Engineer: Which surface of the target does the binder cover? The target is a CSN8/PSMD8/EIF3K domain-containing protein from Pentapetalae, possibly just one domain of it.

Target sequence: MDFGRLTEALASKSYDKIADICDDLMLQAAAEGIAYKDEWPYAIHFLGYFYVDDINSARFLWKSIPSTIKENRPELVAIWKIGQKLWVRDHRGVYEAIHELDWCQEVQGLLAAFSGKSL

Starting binder, a 93-residue minibinder: SDEKRKIAKEIKEILKEYREDVLKLLKKGDNDEEEKKELIDKYDRKLVRFFDDDLIQFLIFRFLKKIIKSDKEEKDKLADQFYIVLVRKIESN

Predicted starting complex, target first:
Amino acid sequence: MDFGRLTEALASKSYDKIADICDDLMLQAAAEGIAYKDEWPYAIHFLGYFYVDDINSARFLWKSIPSTIKENRPELVAIWKIGQKLWVRDHRGVYEAIHELDWCQEVQGLLAAFSGKSL
Amino acid sequence: SDEKRKIAKEIKEILKEYREDVLKLLKKGDNDEEEKKELIDKYDRKLVRFFDDDLIQFLIFRFLKKIIKSDKEEKDKLADQFYIVLVRKIESN
């Protein structure tokens, strides 16, 4: 799976395009019959939706993820907690959820941009 | 197998109808987001009934939203790609 478009968008801080790029890549992988679920950048995909305030799409994405992946990736559960707080408009809860975990560098950049935009 | 073929044909017709209704909606000019949401919800219900897979249902939702934003050439390409995805899911069961 070629994530070059996504990597370029993150490097250029084109955060408003992240959700659409991820959607395009997922549809392309499905059309080509490529197995991708174990390698998918779920945290970035969720934050892309948060950045454009599309929490409803984030809820559908969460539902689509196998429970075995959710159980084995605590960072994914933490990202979804942020989404749950956004859904109920709990801004303090969003702030607290962001600070519960140490995020990898790419996620930190997008989280910071999301927080500055929404808070 | 005959049942799978009938479902695939129905899906192809639903995707065609959606593209036609999108074009009609966009020709009206300045459309609010609620009209787009209602059209998406209508066709989402028509398609998701054939599938018991949450990933496929997610992809249906995102496809329907993507088509509205795409230019005409991209709409046709996306519809062809998505038909393949849905038919593969039907045939794998």

Analyst: A mostly helical surface, with hydrophobic target residues such as M26, L27 and F60 beside the acidic D20, D23, D24 and D54. The binder meets it with helices 3 and 4. All structures and outcomes here are computed predictions, not measurements.

Engineer: What does L to F at position 78, in binder helix 4, do?

Analyst: L78 has no consistent contact with the target, and predicted binding is essentially unchanged. The phenylalanine finds no partner either, so the starting design remains the current lead.

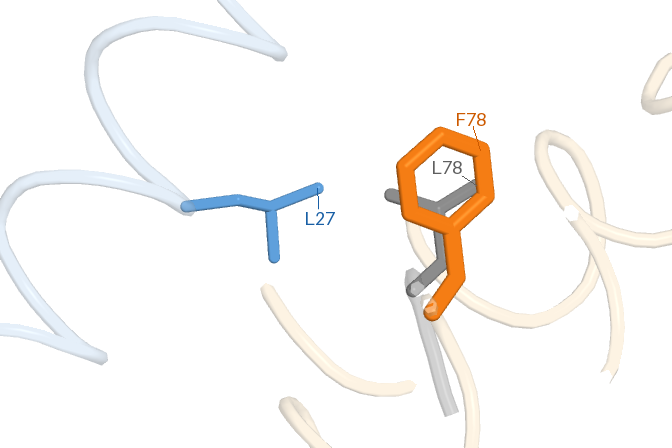
L to F at position 78 near target L27, with the old side chain gray, the new one orange and target residues blue. Dashes in these pictures mark polar contacts in a single prediction; the text goes by what most predictions agree on, which may be fewer bonds.

Engineer: And Q to E at position 81, on the same helix?

Analyst: Q81 only grazes target L27 and A31. Predicted binding is far weaker, and the mutant has no reliable placement on the target. A negative charge may be unwelcome near this hydrophobic patch, but such light contacts don't explain so large a drop.

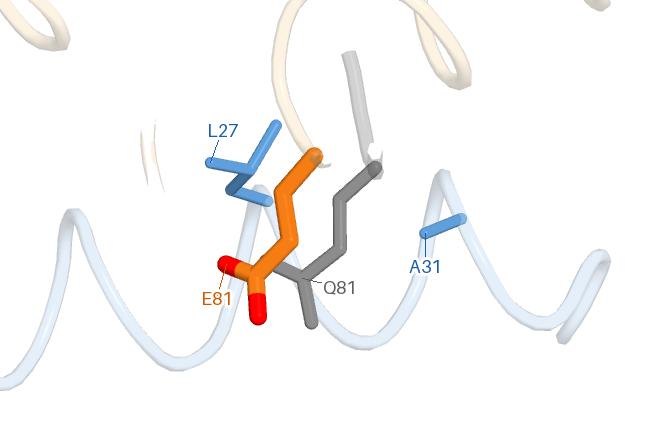
Q to E at position 81, overlaid on the earlier design's pose, with target L27 and A31.

Engineer: What about F to Y at position 61, in helix 3?

Analyst: F61 rests against target S57 and F60. Computed binding goes up, making this the current lead. Tyrosine keeps both contacts and adds a hydrogen bond to target N56, so its hydroxyl probably supplies the gain while the ring does the same job as before.

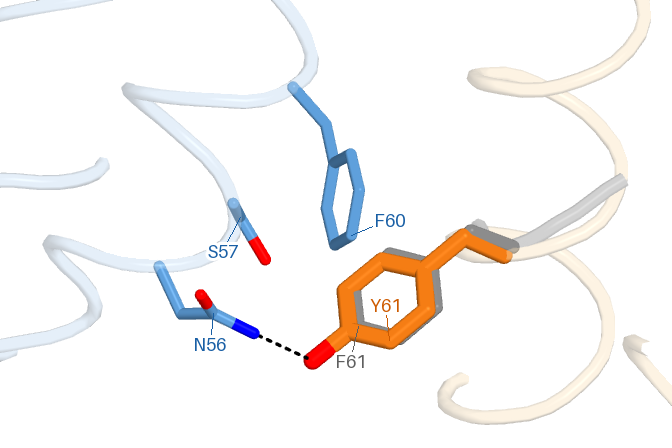
F to Y at position 61, with target N56, S57 and F60.

Engineer: Further along that helix, what comes of K to R at position 69?

Analyst: In the current lead, K69 just brushes target D20. The mutant scores about level, so lysine stays. Arginine forms a salt bridge with D20, but an exposed ion pair competes with water and may add little.

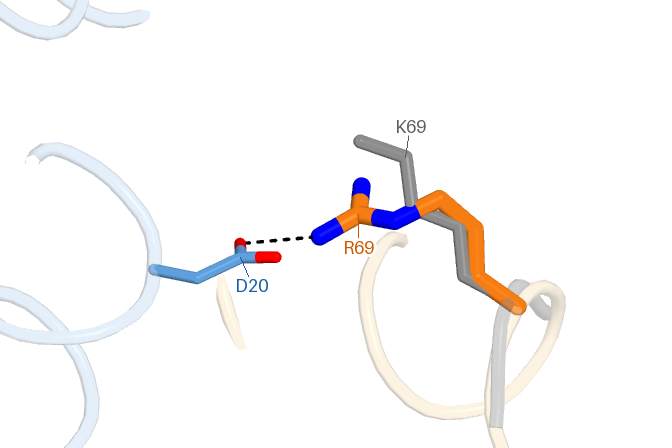
K to R at position 69, with target D20.

Engineer: How does D to F at position 44, in helix 2, fare?

Analyst: D44 makes no lasting target contact. With phenylalanine, predicted binding is stronger, and the replacement is carried forward. The new ring lies against target F60, bringing helix 2 into the interface and probably shielding more hydrophobic surface from water.

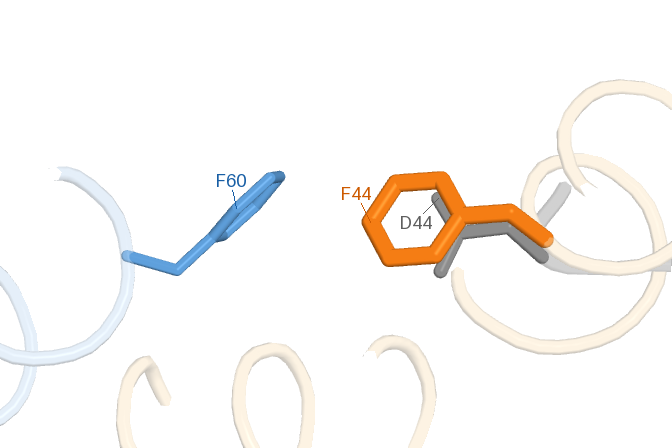
D to F at position 44, with target F60.

Engineer: What happens with V to Y at position 85, in helix 4?

Analyst: V85 sits against target A30 and A31. The mutant scores below the current lead and is dropped. Tyrosine holds only A30, and contact with target L27 shifts from binder Q81 to L59. The ring may be too bulky where the helices approach closely.

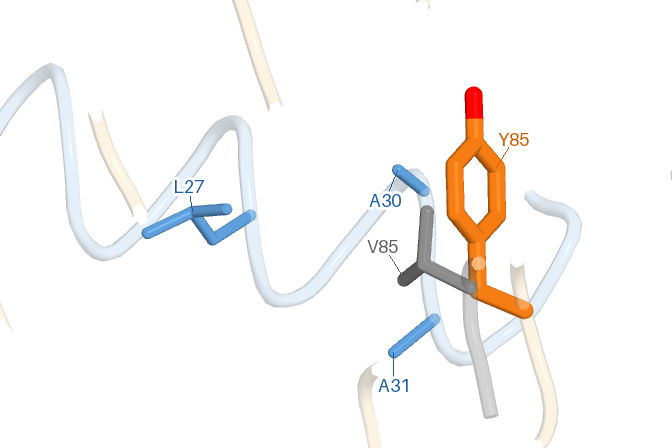
V to Y at position 85, with target L27, A30 and A31.

Engineer: And L to H at position 55, in helix 3?

Analyst: L55 touches only target S64. The replacement is expected to help, and it joins the current lead. Histidine keeps S64, reaches target M26, Y36 and K37, and hydrogen-bonds to Y36, while binder R88 now meets target G33. A ring that can both pack and hydrogen-bond seems to suit this partly polar spot.

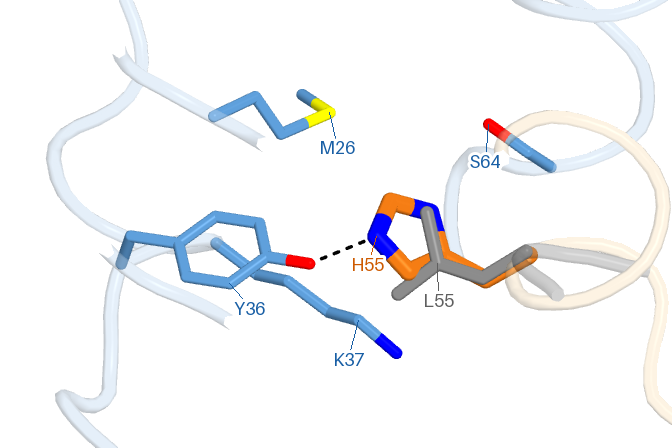
L to H at position 55, with target M26, Y36, K37 and S64.

Engineer: Suppose helix 3 takes H to L at position 55, R to Q at position 62 and K to L at position 65 together?

Analyst: H55 has the contacts just described. R62 forms salt bridges with target D23 and D54 and hydrogen bonds with Y49 and S57, while K65 pairs with target D54. Computed binding goes down, so none is kept. L55 retains only S64, Q62 keeps a D23 contact and the S57 bond, and L65 hardly reaches the target. Undoing the histidine probably contributes; the effects of the other two can't be separated.

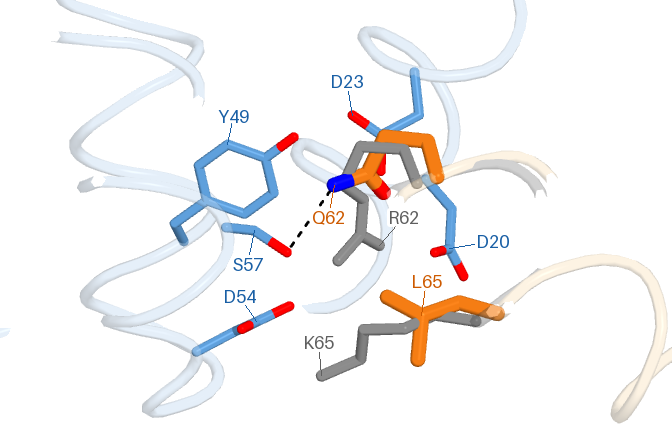
R to Q at position 62 and K to L at position 65, with target D20, D23, Y49, D54 and S57.

Engineer: What does V to A at position 85 give?

Analyst: Valine still lies against target A30 and A31. Predicted binding barely moves, and the current lead stands. Alanine reaches both residues, suggesting a small side chain is enough. Binder R88 trades a hydrogen bond to the target's A30 backbone for contact with E32.

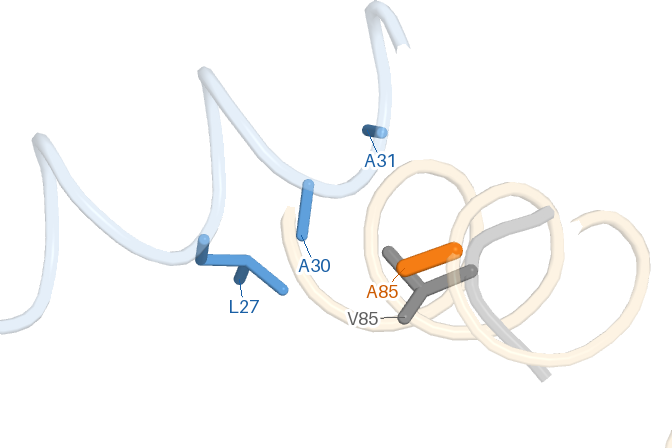
V to A at position 85, with target L27, A30 and A31.

Engineer: And E to K at position 34, in helix 2?

Analyst: E34 doesn't engage the target. The mutant scores about the same and isn't adopted. Lysine makes no steady contact either, so the charge reversal is probably too distant to matter.

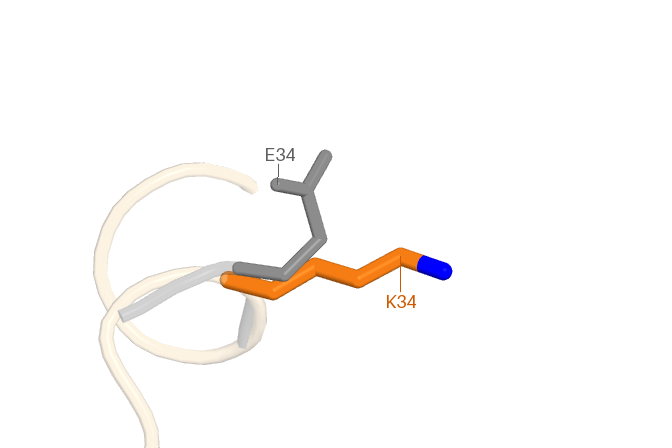
E to K at position 34, with no target residue near enough to draw.

Engineer: How about F to H at position 58, in helix 3?

Analyst: F58 nestles among target M26, H45, Y49, F60, L61 and S64. Predicted binding is weaker, so phenylalanine stays. Histidine keeps M26, F60 and L61 and hydrogen-bonds to Y49, but loses H45 and S64. Burying a polar ring in this largely hydrophobic pocket probably costs more than the bond returns.

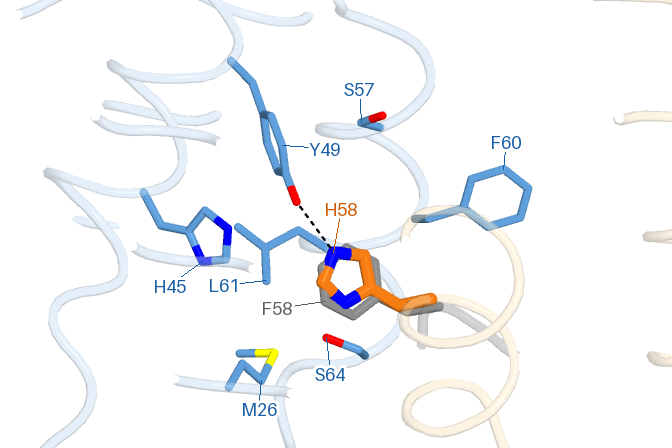
F to H at position 58, with target M26, H45, Y49, S57, F60, L61 and S64.

Engineer: What if N to K at position 31, H to L at position 55 and Y to F at position 61 come together?

Analyst: Binder N31 is in a loop with no regular target contact; H55 and Y61 hydrogen-bond to target Y36 and N56, respectively. The combination is expected to hurt and is set aside. K31 finds no partner, both bonds vanish, and L55 touches only S64. Two earlier gains are reversed, which likely explains it, though their shares are unknown.

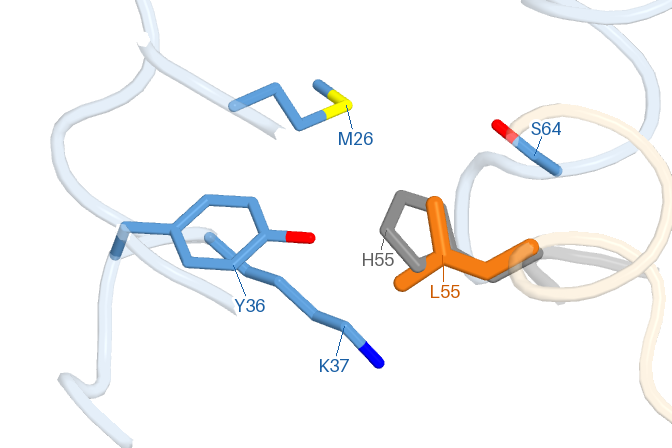
H to L at position 55, with target M26, Y36, K37 and S64.

Engineer: And K to N at position 37, with R to V at position 62 and V to A at position 85?

Analyst: Binder K37, in helix 2, has no stable target contact. R62 engages target D23, Y49, D54 and S57, and V85 meets A30 and A31. This mutant scores above the current lead and takes its place, with all three replacements. N37 stays out of contact, A85 touches A30, and V62 packs against target D23 and L27. Binder K65 picks up a salt bridge to D23 and a hydrogen bond to S57, while K66 gains L27.

Engineer: Can any one replacement take the credit?

Analyst: No, though alanine alone was neutral earlier. One plausible reading is that valine adds hydrophobic contact while K65 takes over some of the arginine's polar partners.

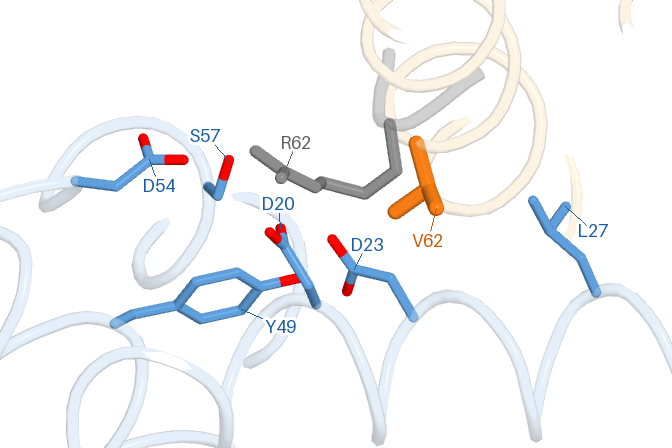
R to V at position 62, with target D20, D23, L27, Y49, D54 and S57.

Engineer: What does F to P at position 44 do?

Analyst: F44 leans on target F60. Computed binding goes down sharply, and the mutant is discarded. Proline loses that contact, and binder A85 and R88 both let go of target A30. Besides removing the ring, proline may distort helix 2, since it lacks the backbone hydrogen that helices use for bonding.

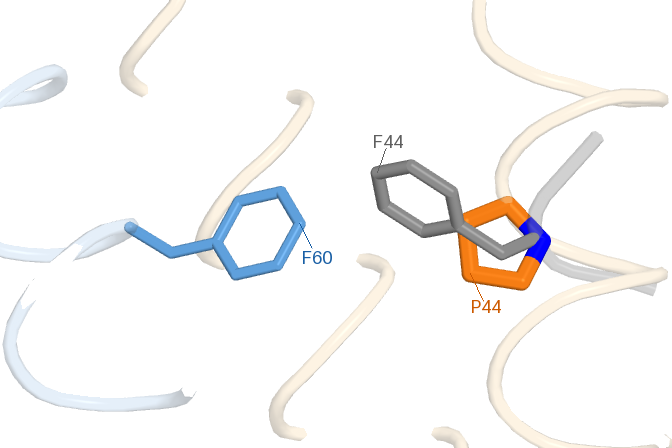
F to P at position 44, with target F60.

Engineer: And F to G at position 82, in helix 4?

Analyst: F82 covers target L27. Glycine gives weaker predicted binding and isn't kept. The L27 contact disappears, along with A85's contact and R88's hydrogen bonds to the target backbone at A30 and A31. The ring probably helps seat this helix, which glycine's flexibility may also loosen.

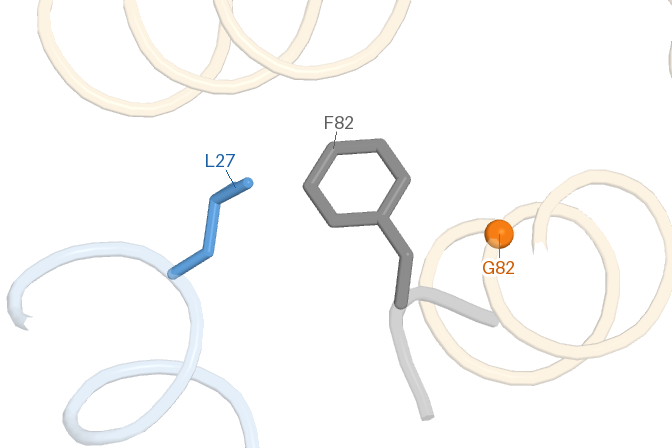
F to G at position 82, with target L27.

Engineer: What about combining L to Y at position 59, K to E at position 66 and A to L at position 85?

Analyst: L59 touches target M26, K66 pairs with D24 and lies against L27, and A85 meets A30. The mutant scores far below the current lead, which stays. Y59 shifts to L27 and A30, E66 loses the salt bridge, and L85 loses steady contact. Binder F44, H55 and F82 also shed hydrophobic contacts, despite some new contacts elsewhere. Added bulk and a reversed charge may together shift the binder, but no single cause is isolated.

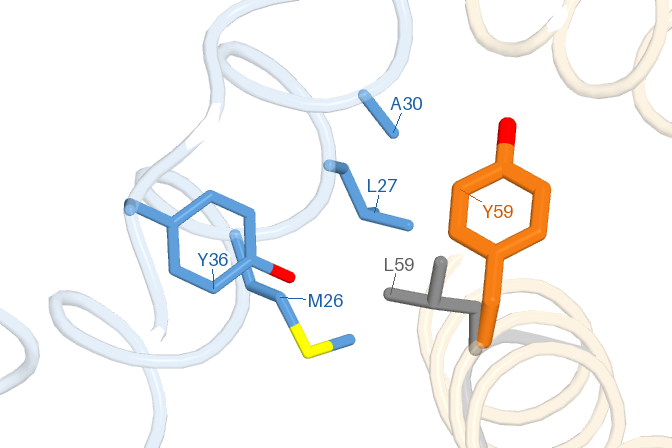
L to Y at position 59, with target M26, L27, A30 and Y36.

Engineer: How does a mutant fare with L to M at position 59, K to H at position 69 and R to K at position 88?

Analyst: L59 rests on target M26, and K69 here forms a salt bridge with D20. R88 touches G33 and hydrogen-bonds to the A30 and A31 backbone. Predicted binding is weaker, so the current lead holds. M59 and K88 only skim the target, and H69 loses D20. Lysine may be unable to match arginine's spread of hydrogen-bond donors, but any of the three could be responsible.

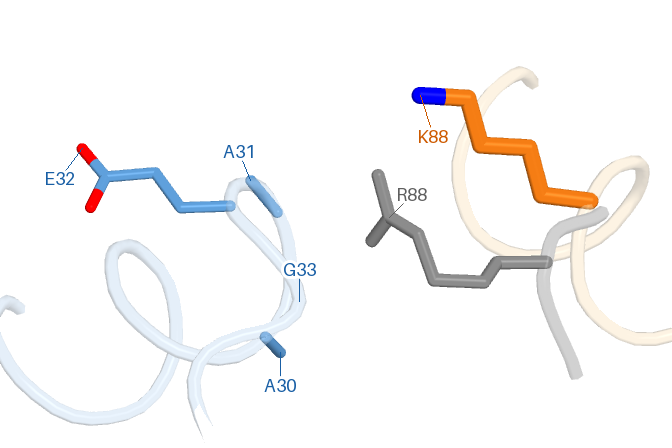
R to K at position 88, with target A30, A31, E32 and G33.

Engineer: What about K to E at position 66 by itself?

Analyst: K66 has its salt bridge with target D24 and its contact with L27. The replacement is expected to hurt, so lysine remains. Glutamate keeps L27 but puts a negative charge beside D24, and A85 and R88 lose their hold around target A30 and A31. Repulsion is the likely cause.

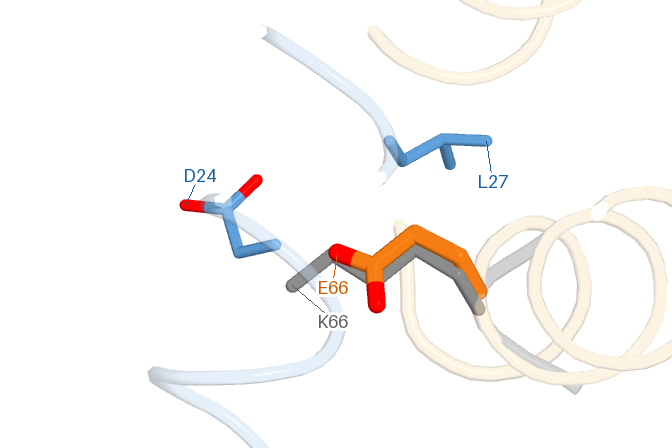
K to E at position 66, with target D24 and L27.

Engineer: And F to L at position 58?

Analyst: F58 fills the pocket lined by target M26, H45, Y49, F60, L61 and S64. Computed binding holds about steady, and phenylalanine is retained. Leucine gives up H45 and Y49 but keeps the rest. Set beside the histidine result, that suggests hydrophobicity matters more here than an aromatic ring.

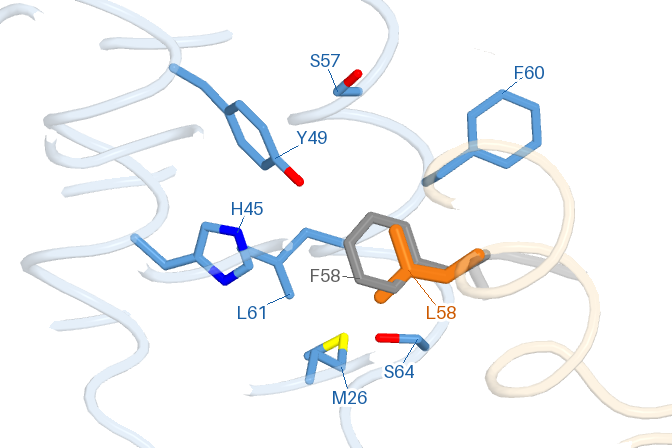
F to L at position 58, with target M26, H45, Y49, S57, F60, L61 and S64.

Engineer: Which design comes out best overall?

Analyst: The current lead, which differs from the start by N37, F44, H55, Y61, V62 and A85. Its predicted binding is far stronger than the starting design's, and its interface is modelled with confidence.

Final sequence: SDEKRKIAKEIKEILKEYREDVLKLLKKGDNDEEEKNELIDKYFRKLVRFFDDDHIQFLIYVFLKKIIKSDKEEKDKLADQFYIALVRKIESN

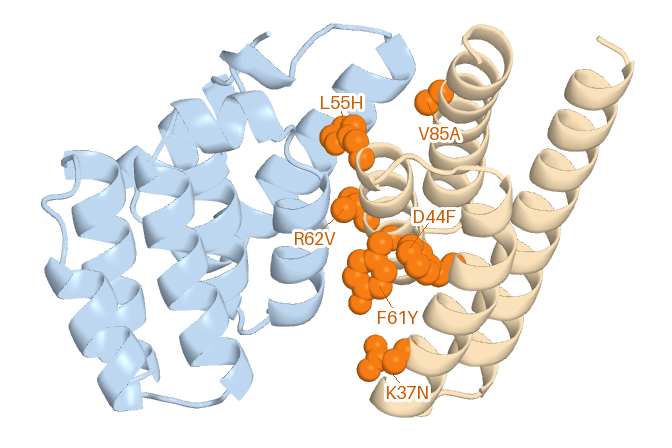
The final complex, with the target pale blue, the binder pale orange and side chains that differ from the start as orange spheres.

Engineer: So what does this target want from a binder?

Analyst: The predictions favor a hydrophobic center: phenylalanine or leucine at binder position 58, F44 against target F60, and F82 against target L27. Around it they favor rings that also hydrogen-bond, with H55 reaching target Y36 and Y61 reaching target N56. A positive charge suits position 66, opposite target D24, and position 85 suits small alanine or valine. The best design also uses L59, V62, K65 and R88, though none was varied alone, and either lysine or arginine serves at position 69.

The predictions argue against glutamate at binder positions 66 and 81, polar histidine at 58, bulk at 85, and helix-disrupting proline at 44 or glycine at 82.